# Nanobody variants against a DUF86 domain-containing protein from Bacillaceae

Target sequence: MKGITEKQRIFLTQYAGLLQEIDDAAQYAGECYIQGDEDIADRLLASVSTGLIPYNPENMTLTSIFIEDKEAMDQLQHHYSAVLTATQLTEEFTSTKEKMQFLHETFIPALHQWHLTVQKYNPNGGNQYAPH

Starting nanobody, numbered sequentially along the chain: QVQLQESGGGLVQAGGSLRLSCAASGNERSLRLLGWYRQAPGKEREFVAAILRAGIAFYADSVKGRFTISRDNAKNTVYLQMNSLKPEDTAVYYCASLLSGYWGQGTQVTVSS

The two are predicted to dock like this:
Amino acid sequence: MKGITEKQRIFLTQYAGLLQEIDDAAQYAGECYIQGDEDIADRLLASVSTGLIPYNPENMTLTSIFIEDKEAMDQLQHHYSAVLTATQLTEEFTSTKEKMQFLHETFIPALHQWHLTVQKYNPNGGNQYAPH
Amino acid sequence: QVQLQESGGGLVQAGGSLRLSCAASGNERSLRLLGWYRQAPGKEREFVAAILRAGIAFYADSVKGRFTISRDNAKNTVYLQMNSLKPEDTAVYYCASLLSGYWGQGTQVTVSS
């Protein structure tokens, strides 16, 4: 909250909402793999990951907010690396087992950690970084 | 819990267009990922398209480029614009809440030659 502009605050509110939707979509993709709906899961993960590409470590709004928080920038980097892998999921992995392993061991944990950090800075996401 | 009411089905000539609507209600999570499935006679139900509240959409290969999914979040309504319709698009179309696993009662789309 200290040192962020109203434009940055509005961005964080919208971005936290997007990250929640991606978190839900990733969980659902996992359910799809379990149920044998690999095609739906693959399409869902590729689409949501493509939508996340603009939110990379060089994004001007993200860096304007987080650049002095090294831990946050490291979490963004790890999250974004998983995003890039997911945009090429079917090229990177050939089996459902490998895709589920990536999803549950890499993609979701990185997304969850980054989502929590964004929520702490979001006015509606946490008590330390959202003073209302 | 989740209520899904489809409308807009009907009979249309091949090459024509049709727009389906689905009025949805339910808890916030159930409304985050909405979409459409379809089932032709004697075939398994198949995925058509889905859309997140943020507007991220994805499609089955068979409809990509011809169908467009959209939503109005203020009305909790999802739409399927179907262009360049083919006889093989004939099916009952079901609106679905993908995260909750519920779908509606369906609306018939019939594409004649």
């Amino acid at each position: 909250m200290k040192g962020i502009t109203e434009k940055q605050r509005i961005f964080l509110t919208q971005y936290a909402g997007l990250l929640q939707e991606i978190d839900d979509a990733a969980q659902y993709a996992g359910e799809c793999y379990i149920q044998g709906d690999e095609d739906i899961a693959d399409r869902l993960l590729a689409s949501v990951s493509t939508g996340l590409i603009p939110y990379n470590p060089e994004n001007m709004t993200l860096t304007s907010i987080f650049i002095e928080d090294k831990e946050a920038m490291d979490q963004l980097q790890h999250h974004y690396s998983a995003v890039l892998t997911a945009t090429q999921l079917t090229e990177e992995f050939t089996s459902t087992k490998e895709k589920m392993q990536f999803l549950h061991e890499t993609f979701i944990p990185a997304l969850h950690q980054w989502h929590l950090t964004v929520q702490k800075y979001n006015p509606n996401g946490g008590n330390q970084y959202a003073p209302h | 819990q989740v209520q899904l009411q489809e409308s807009g089905g009907g009979l249309v000539q091949a090459g024509g267009s049709l727009r389906l609507s689905c009025a949805a209600s339910g808890n916030e999570r159930s409304l985050r990922l909405l979409g459409w499935y379809r089932q032709a006679p004697g075939k398994e139900r198949e995925f058509v398209a889905a859309i997140l509240r943020a507007g991220i959409a994805f499609y089955a290969d068979s409809v990509k480029g011809r169908f467009t999914i959209s939503r109005d979040n203020a009305k909790n309504t999802v739409y399927l614009q179907m262009n360049s319709l083919k006889p093989e698009d004939t099916a009952v179309y079901y609106c679905a809440s993908l995260l909750s696993g519920y779908w509606g009662q369906g609306t018939q789309v019939t594409v004649s030659s």

All structures and binding outcomes described here were computed, not measured.

## L52Y

L52Y made the nanobody a likely far poorer binder than the reference, the best design so far (here, the starting one). The binder's Leu52, in CDR2, had rested against the target's Glu21. With tyrosine there, no reliable pose emerged, so the new contacts could not be read. The larger ring may not have fitted against the helical surface.

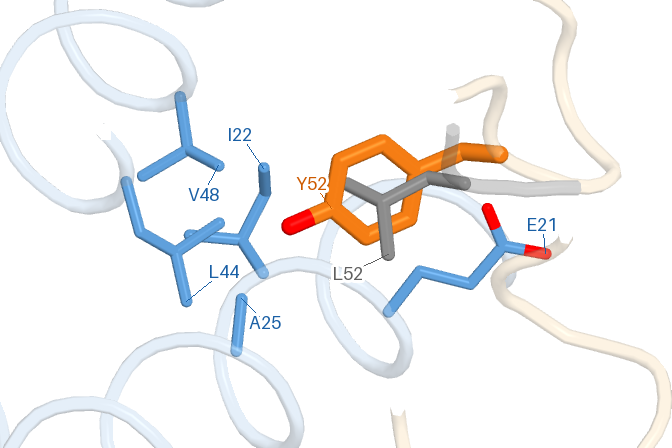
L52Y beside target residues Glu21, Ile22, Ala25, Leu44 and Val48, with the old side chain gray, the new one orange and the target's residues blue. Throughout, dashed lines are the polar contacts of just the one model drawn; the discussion ignores those that don't recur across predictions.

## R53A

R53A was predicted to enhance affinity and became the reference. This CDR2 position formed a backbone hydrogen bond to the target's Glu21 both before and after, although the binder's Leu52 eased away from that glutamate. Arginine had formed no salt bridge, so removing it may have shed a long, flexible side chain that contributed little.

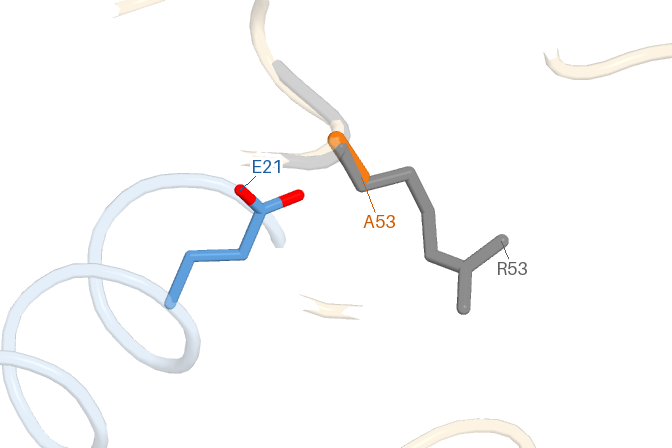
R53A beside the target's Glu21.

## A53L

Relative to the reference, A53L weakened the modelled association, and alanine stayed. The backbone hydrogen bond to the target's Glu21 persisted, and leucine added no contact. The contacts did not explain the loss, though a hydrophobic side chain with nothing to bury itself against would offer little.

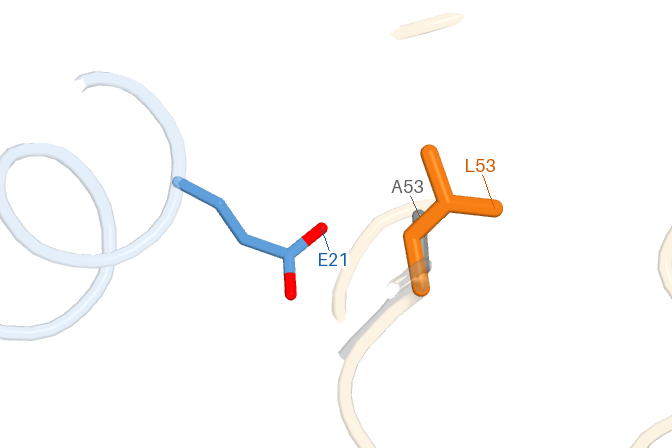
A53L beside the target's Glu21.

## F58V

F58V gave a binder likely on par with the reference and was not kept. Valine at this CDR2 position met the same target residues as phenylalanine: Arg43, Leu44 and Ser47. Elsewhere, the binder's Asp61 gained packing against the target's Arg43, while its Leu33 lost contact with the target's Tyr28. A smaller hydrophobic group apparently covered this patch adequately.

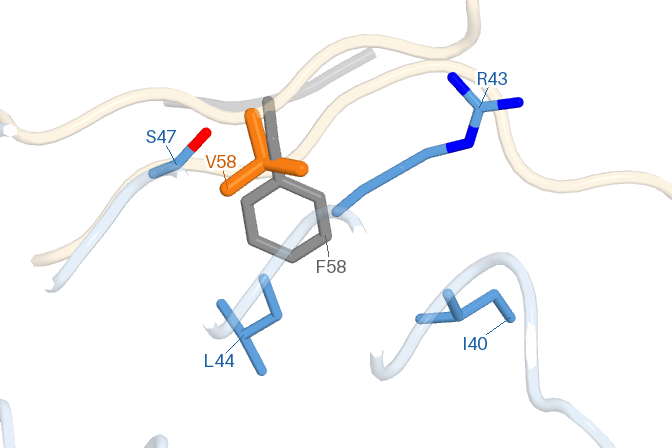
F58V with target residues Ile40, Arg43, Leu44 and Ser47.

## Y59Q

Y59Q was computed to enhance affinity and joined R53A in the reference. Tyrosine and glutamine at this CDR2 position both made a backbone hydrogen bond to the target's Arg43, so the contacts left the gain unexplained. Any benefit from the more polar side chain was presumably indirect.

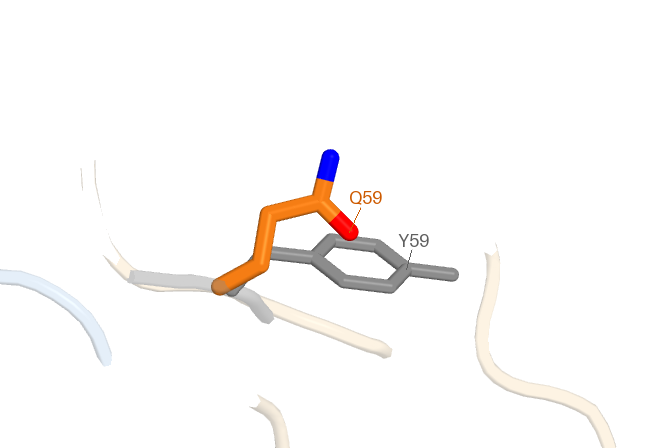
Y59Q, with no target residue close enough to be drawn.

## R32K

Compared with the reference, R32K greatly weakened the predicted association and was discarded. The binder's Arg32, in CDR1, had lain against the target's Glu21 and Asp24 and formed a salt bridge with the latter. Lysine retained the bridge but lost the packing, suggesting that close contact mattered more here than charge alone.

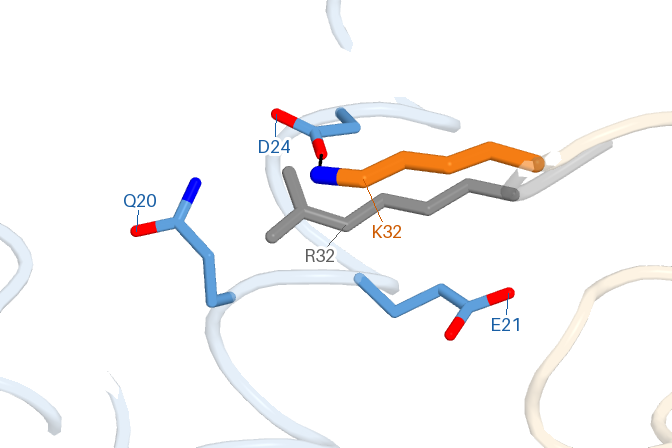
R32K with target residues Gln20, Glu21 and Asp24.

## L52S

L52S produced a likely much poorer binder, so leucine remained. In the reference, the binder's Leu52 only grazed the target's Glu21, Ala25 and Val48, yet serine left the complex without a dependable pose. With both a larger and a smaller replacement faring badly, leucine seemed to supply the size and greasiness that this space needed, or to support the shape of CDR2.

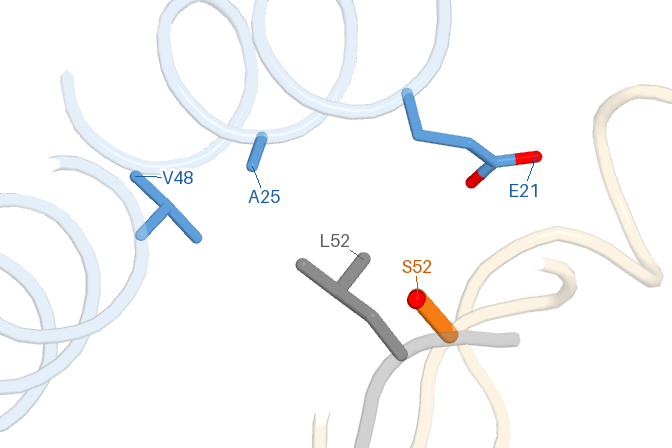
L52S with target residues Glu21, Ala25 and Val48.

## F58W

F58W was predicted to reduce affinity sharply and was dropped. Where phenylalanine had covered the target's Arg43, Leu44 and Ser47, tryptophan lay against Leu18, Val48, Thr50 and Gly51 and hydrogen-bonded to the backbone of Ser47.

The pose shifted. The binder's Leu52 regained contact with the target's Glu21, but its Leu33 left Tyr28, its framework Phe47 left Ile40, and its Ala53 lost the bond to Glu21. Since valine had been tolerated, the likely problem was an indole too large for the original site.

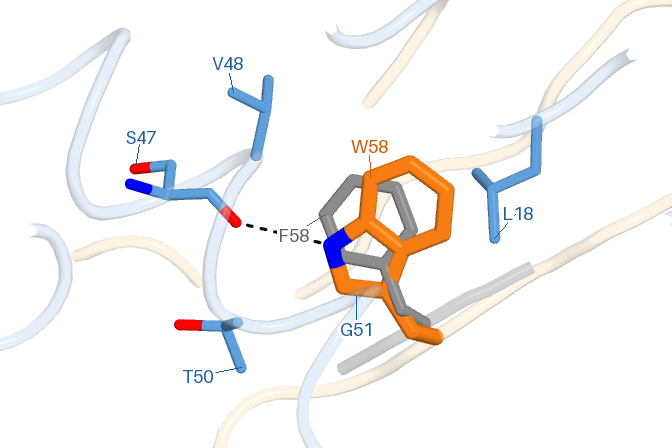
F58W, with the old binder laid onto the new pose, beside target residues Leu18, Ser47, Val48, Thr50 and Gly51.

## L99W

Against the reference, L99W greatly weakened the computed association and was not retained. The binder's Leu99, in CDR3, had touched the target's Asp24 and Tyr28, and tryptophan reached Ala25 as well. Contact with the target's Glu21 was gained by the binder's Leu52 and lost by its Arg32. The bulky ring may have unsettled the neighbouring loops, outweighing its wider reach.

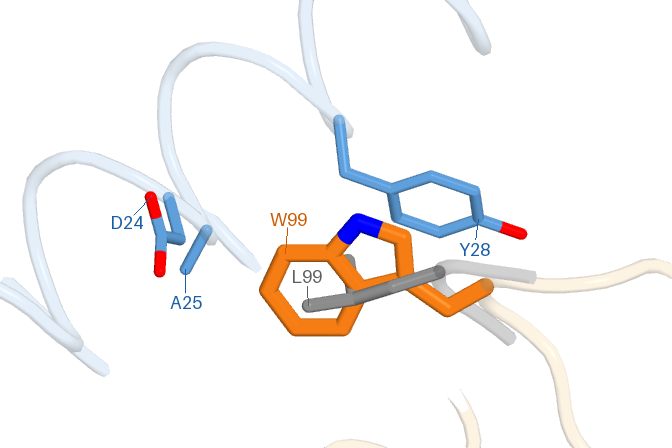
L99W with target residues Asp24, Ala25 and Tyr28.

## A53W

A53W gave a likely poorer binder, and the reference stood. Tryptophan kept the backbone hydrogen bond to the target's Glu21 and also leaned against that residue, while the binder's Arg32 picked up the target's Gln20. These additions did not account for the loss. Arginine, leucine and tryptophan had all trailed alanine, suggesting that this position worked through its backbone and suited a small side chain.

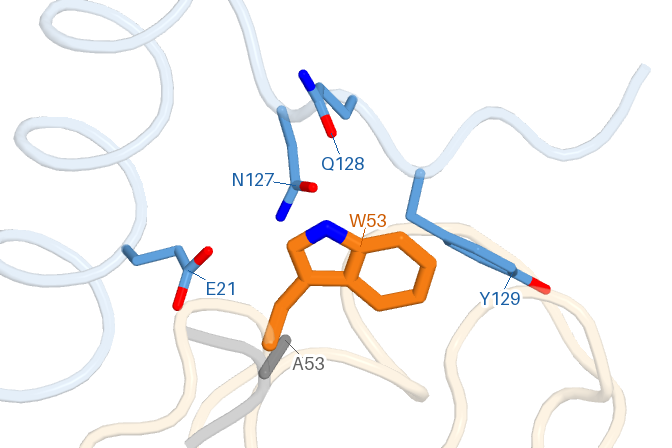
A53W with target residues Glu21, Asn127, Gln128 and Tyr129.

## R32N

R32N was predicted to be roughly neutral for affinity and was not adopted. Asparagine gave up arginine's contacts with the target's Asp24, including the salt bridge, but stayed against Glu21 and hydrogen-bonded to its backbone. The binder's Leu52 settled against the target's Val48, while its Ala53 lost the bond to Glu21. The salt bridge thus appeared replaceable.

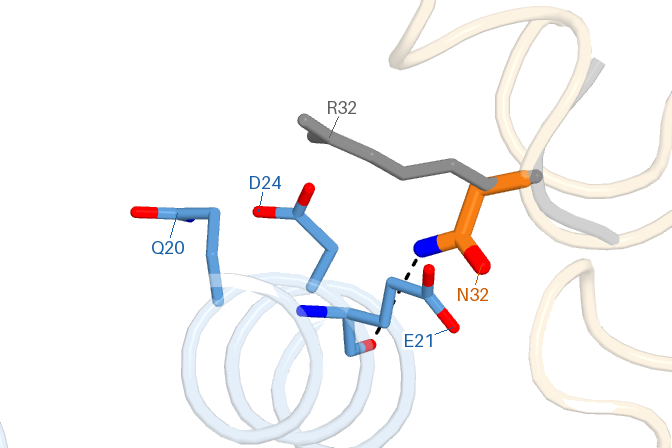
R32N with target residues Gln20, Glu21 and Asp24.

## L98T

Relative to the reference, L98T severely weakened the modelled association, so leucine was kept. Both residues at this CDR3 position touched the target's Tyr28, but with threonine the binder's framework Tyr37 lost contact with the target's Ile40. The shorter, more polar side chain probably covered the aromatic ring less well and loosened the adjoining hydrophobic patch.

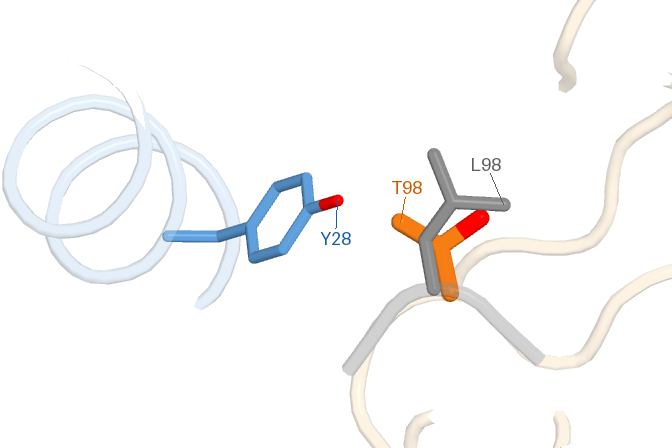
L98T beside the target's Tyr28.

## R32S

R32S yielded a likely better binder and became the reference, together with R53A and Y59Q. Serine gave up arginine's salt bridge to the target's Asp24, hydrogen-bonded to Glu21, and nestled against both Glu21 and Tyr129, a residue in a target loop. The binder's Leu52 also closed onto Glu21. Engaging helix and loop together may have been worth more than the charge pair.

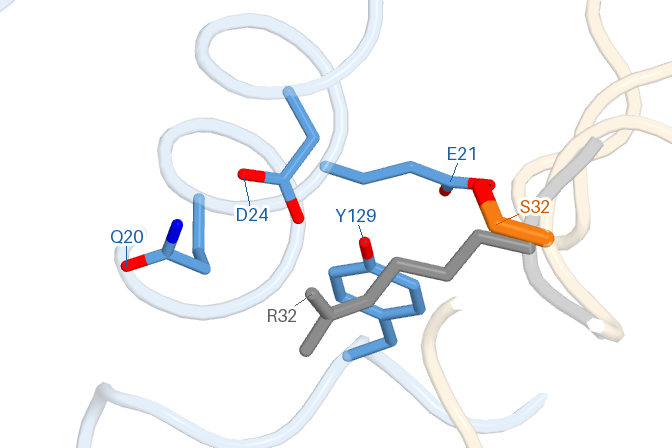
R32S with target residues Gln20, Glu21, Asp24 and Tyr129.

## R29S

R29S was computed to reduce affinity and was set aside. The binder's Arg29, in CDR1, had only brushed the target's Asp24 and Tyr129, and serine made no persistent contact. Such light contacts explained little, but arginine's positive charge may have helped near this acidic surface.

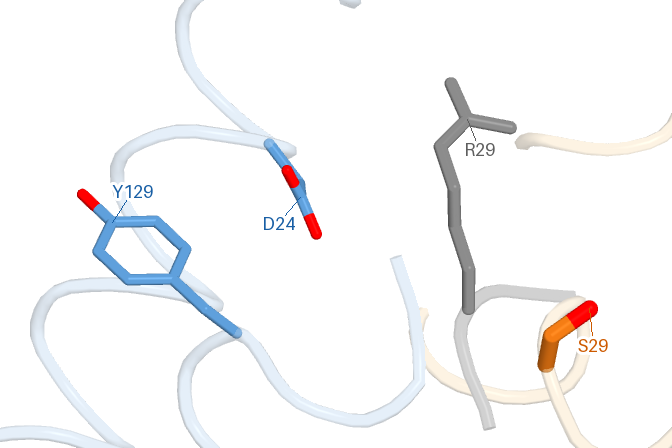
R29S with target residues Asp24 and Tyr129.

## S32M

S32M left the predicted association about level with the reference, and serine stayed. Methionine lost the hydrogen bond to the target's Glu21 but lay along Glu21, Asp24, Ala25 and Tyr129, while the binder's Leu52 gained contact with the target's Val48. Broader packing may have offset the missing bond, so small size alone was unlikely to explain serine's advantage over arginine.

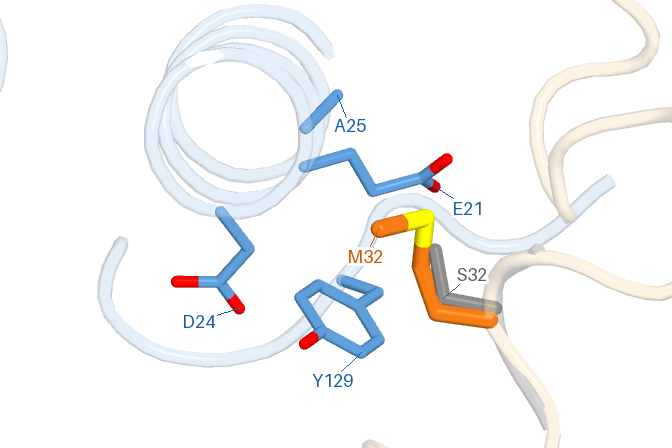
S32M with target residues Glu21, Asp24, Ala25 and Tyr129.

## The final design and what the target favors

The best design carried R32S+R53A+Y59Q. It was predicted to bind far better than the start, with a confidently modelled interface.

Final sequence: QVQLQESGGGLVQAGGSLRLSCAASGNERSLSLLGWYRQAPGKEREFVAAILAAGIAFQADSVKGRFTISRDNAKNTVYLQMNSLKPEDTAVYYCASLLSGYWGQGTQVTVSS

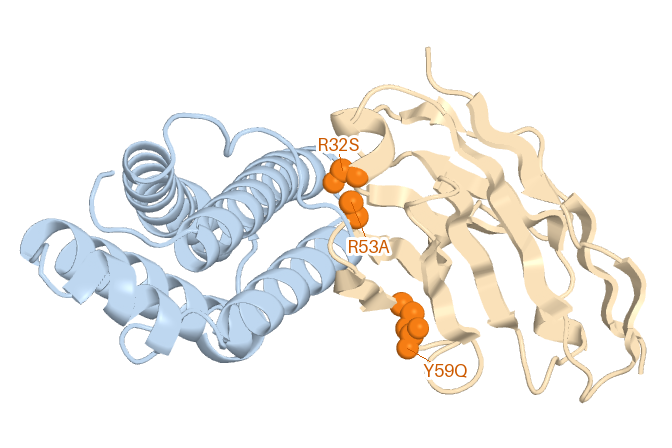
The whole final complex, with the target pale blue, the binder pale orange and the side chains that differ from the start as orange spheres.

The predictions favored a hydrophobic core of moderate-sized side chains. The binder's Leu33, Leu98 and Leu99 gathered around the target's Tyr28, and its Tyr37 and Phe47 covered Ile40. Its Ile56 met Ser47 and Val48, and its Phe58 met Arg43, Leu44 and Ser47. Leucine was preferred at binder positions 52, 98 and 99, while 58 accepted phenylalanine or valine.

Polar contacts centred on the target's Glu21 and Arg43. The binder's Ala53 and Ala54 made backbone hydrogen bonds to Glu21, with alanine the best residue tried at 53. Its Gln59, favored over tyrosine, bonded through the backbone to Arg43, and its Asp61 added a salt bridge there. Binder position 32 did best with serine or methionine, both uncharged and touching the target's Glu21 and Tyr129. Nearby, the binder's Glu28 engaged the target's Gln128 and Tyr129, and arginine was preferred to serine at binder position 29. Positions never mutated were supported only by their modelled contacts.

The predictions disfavored tryptophan at binder positions 53, 58 and 99, tyrosine at 52, small polar residues at 52 and 98, and lysine at 32. They favored a snug fit that preserved the pose over extra bulk that merely touched more of the target.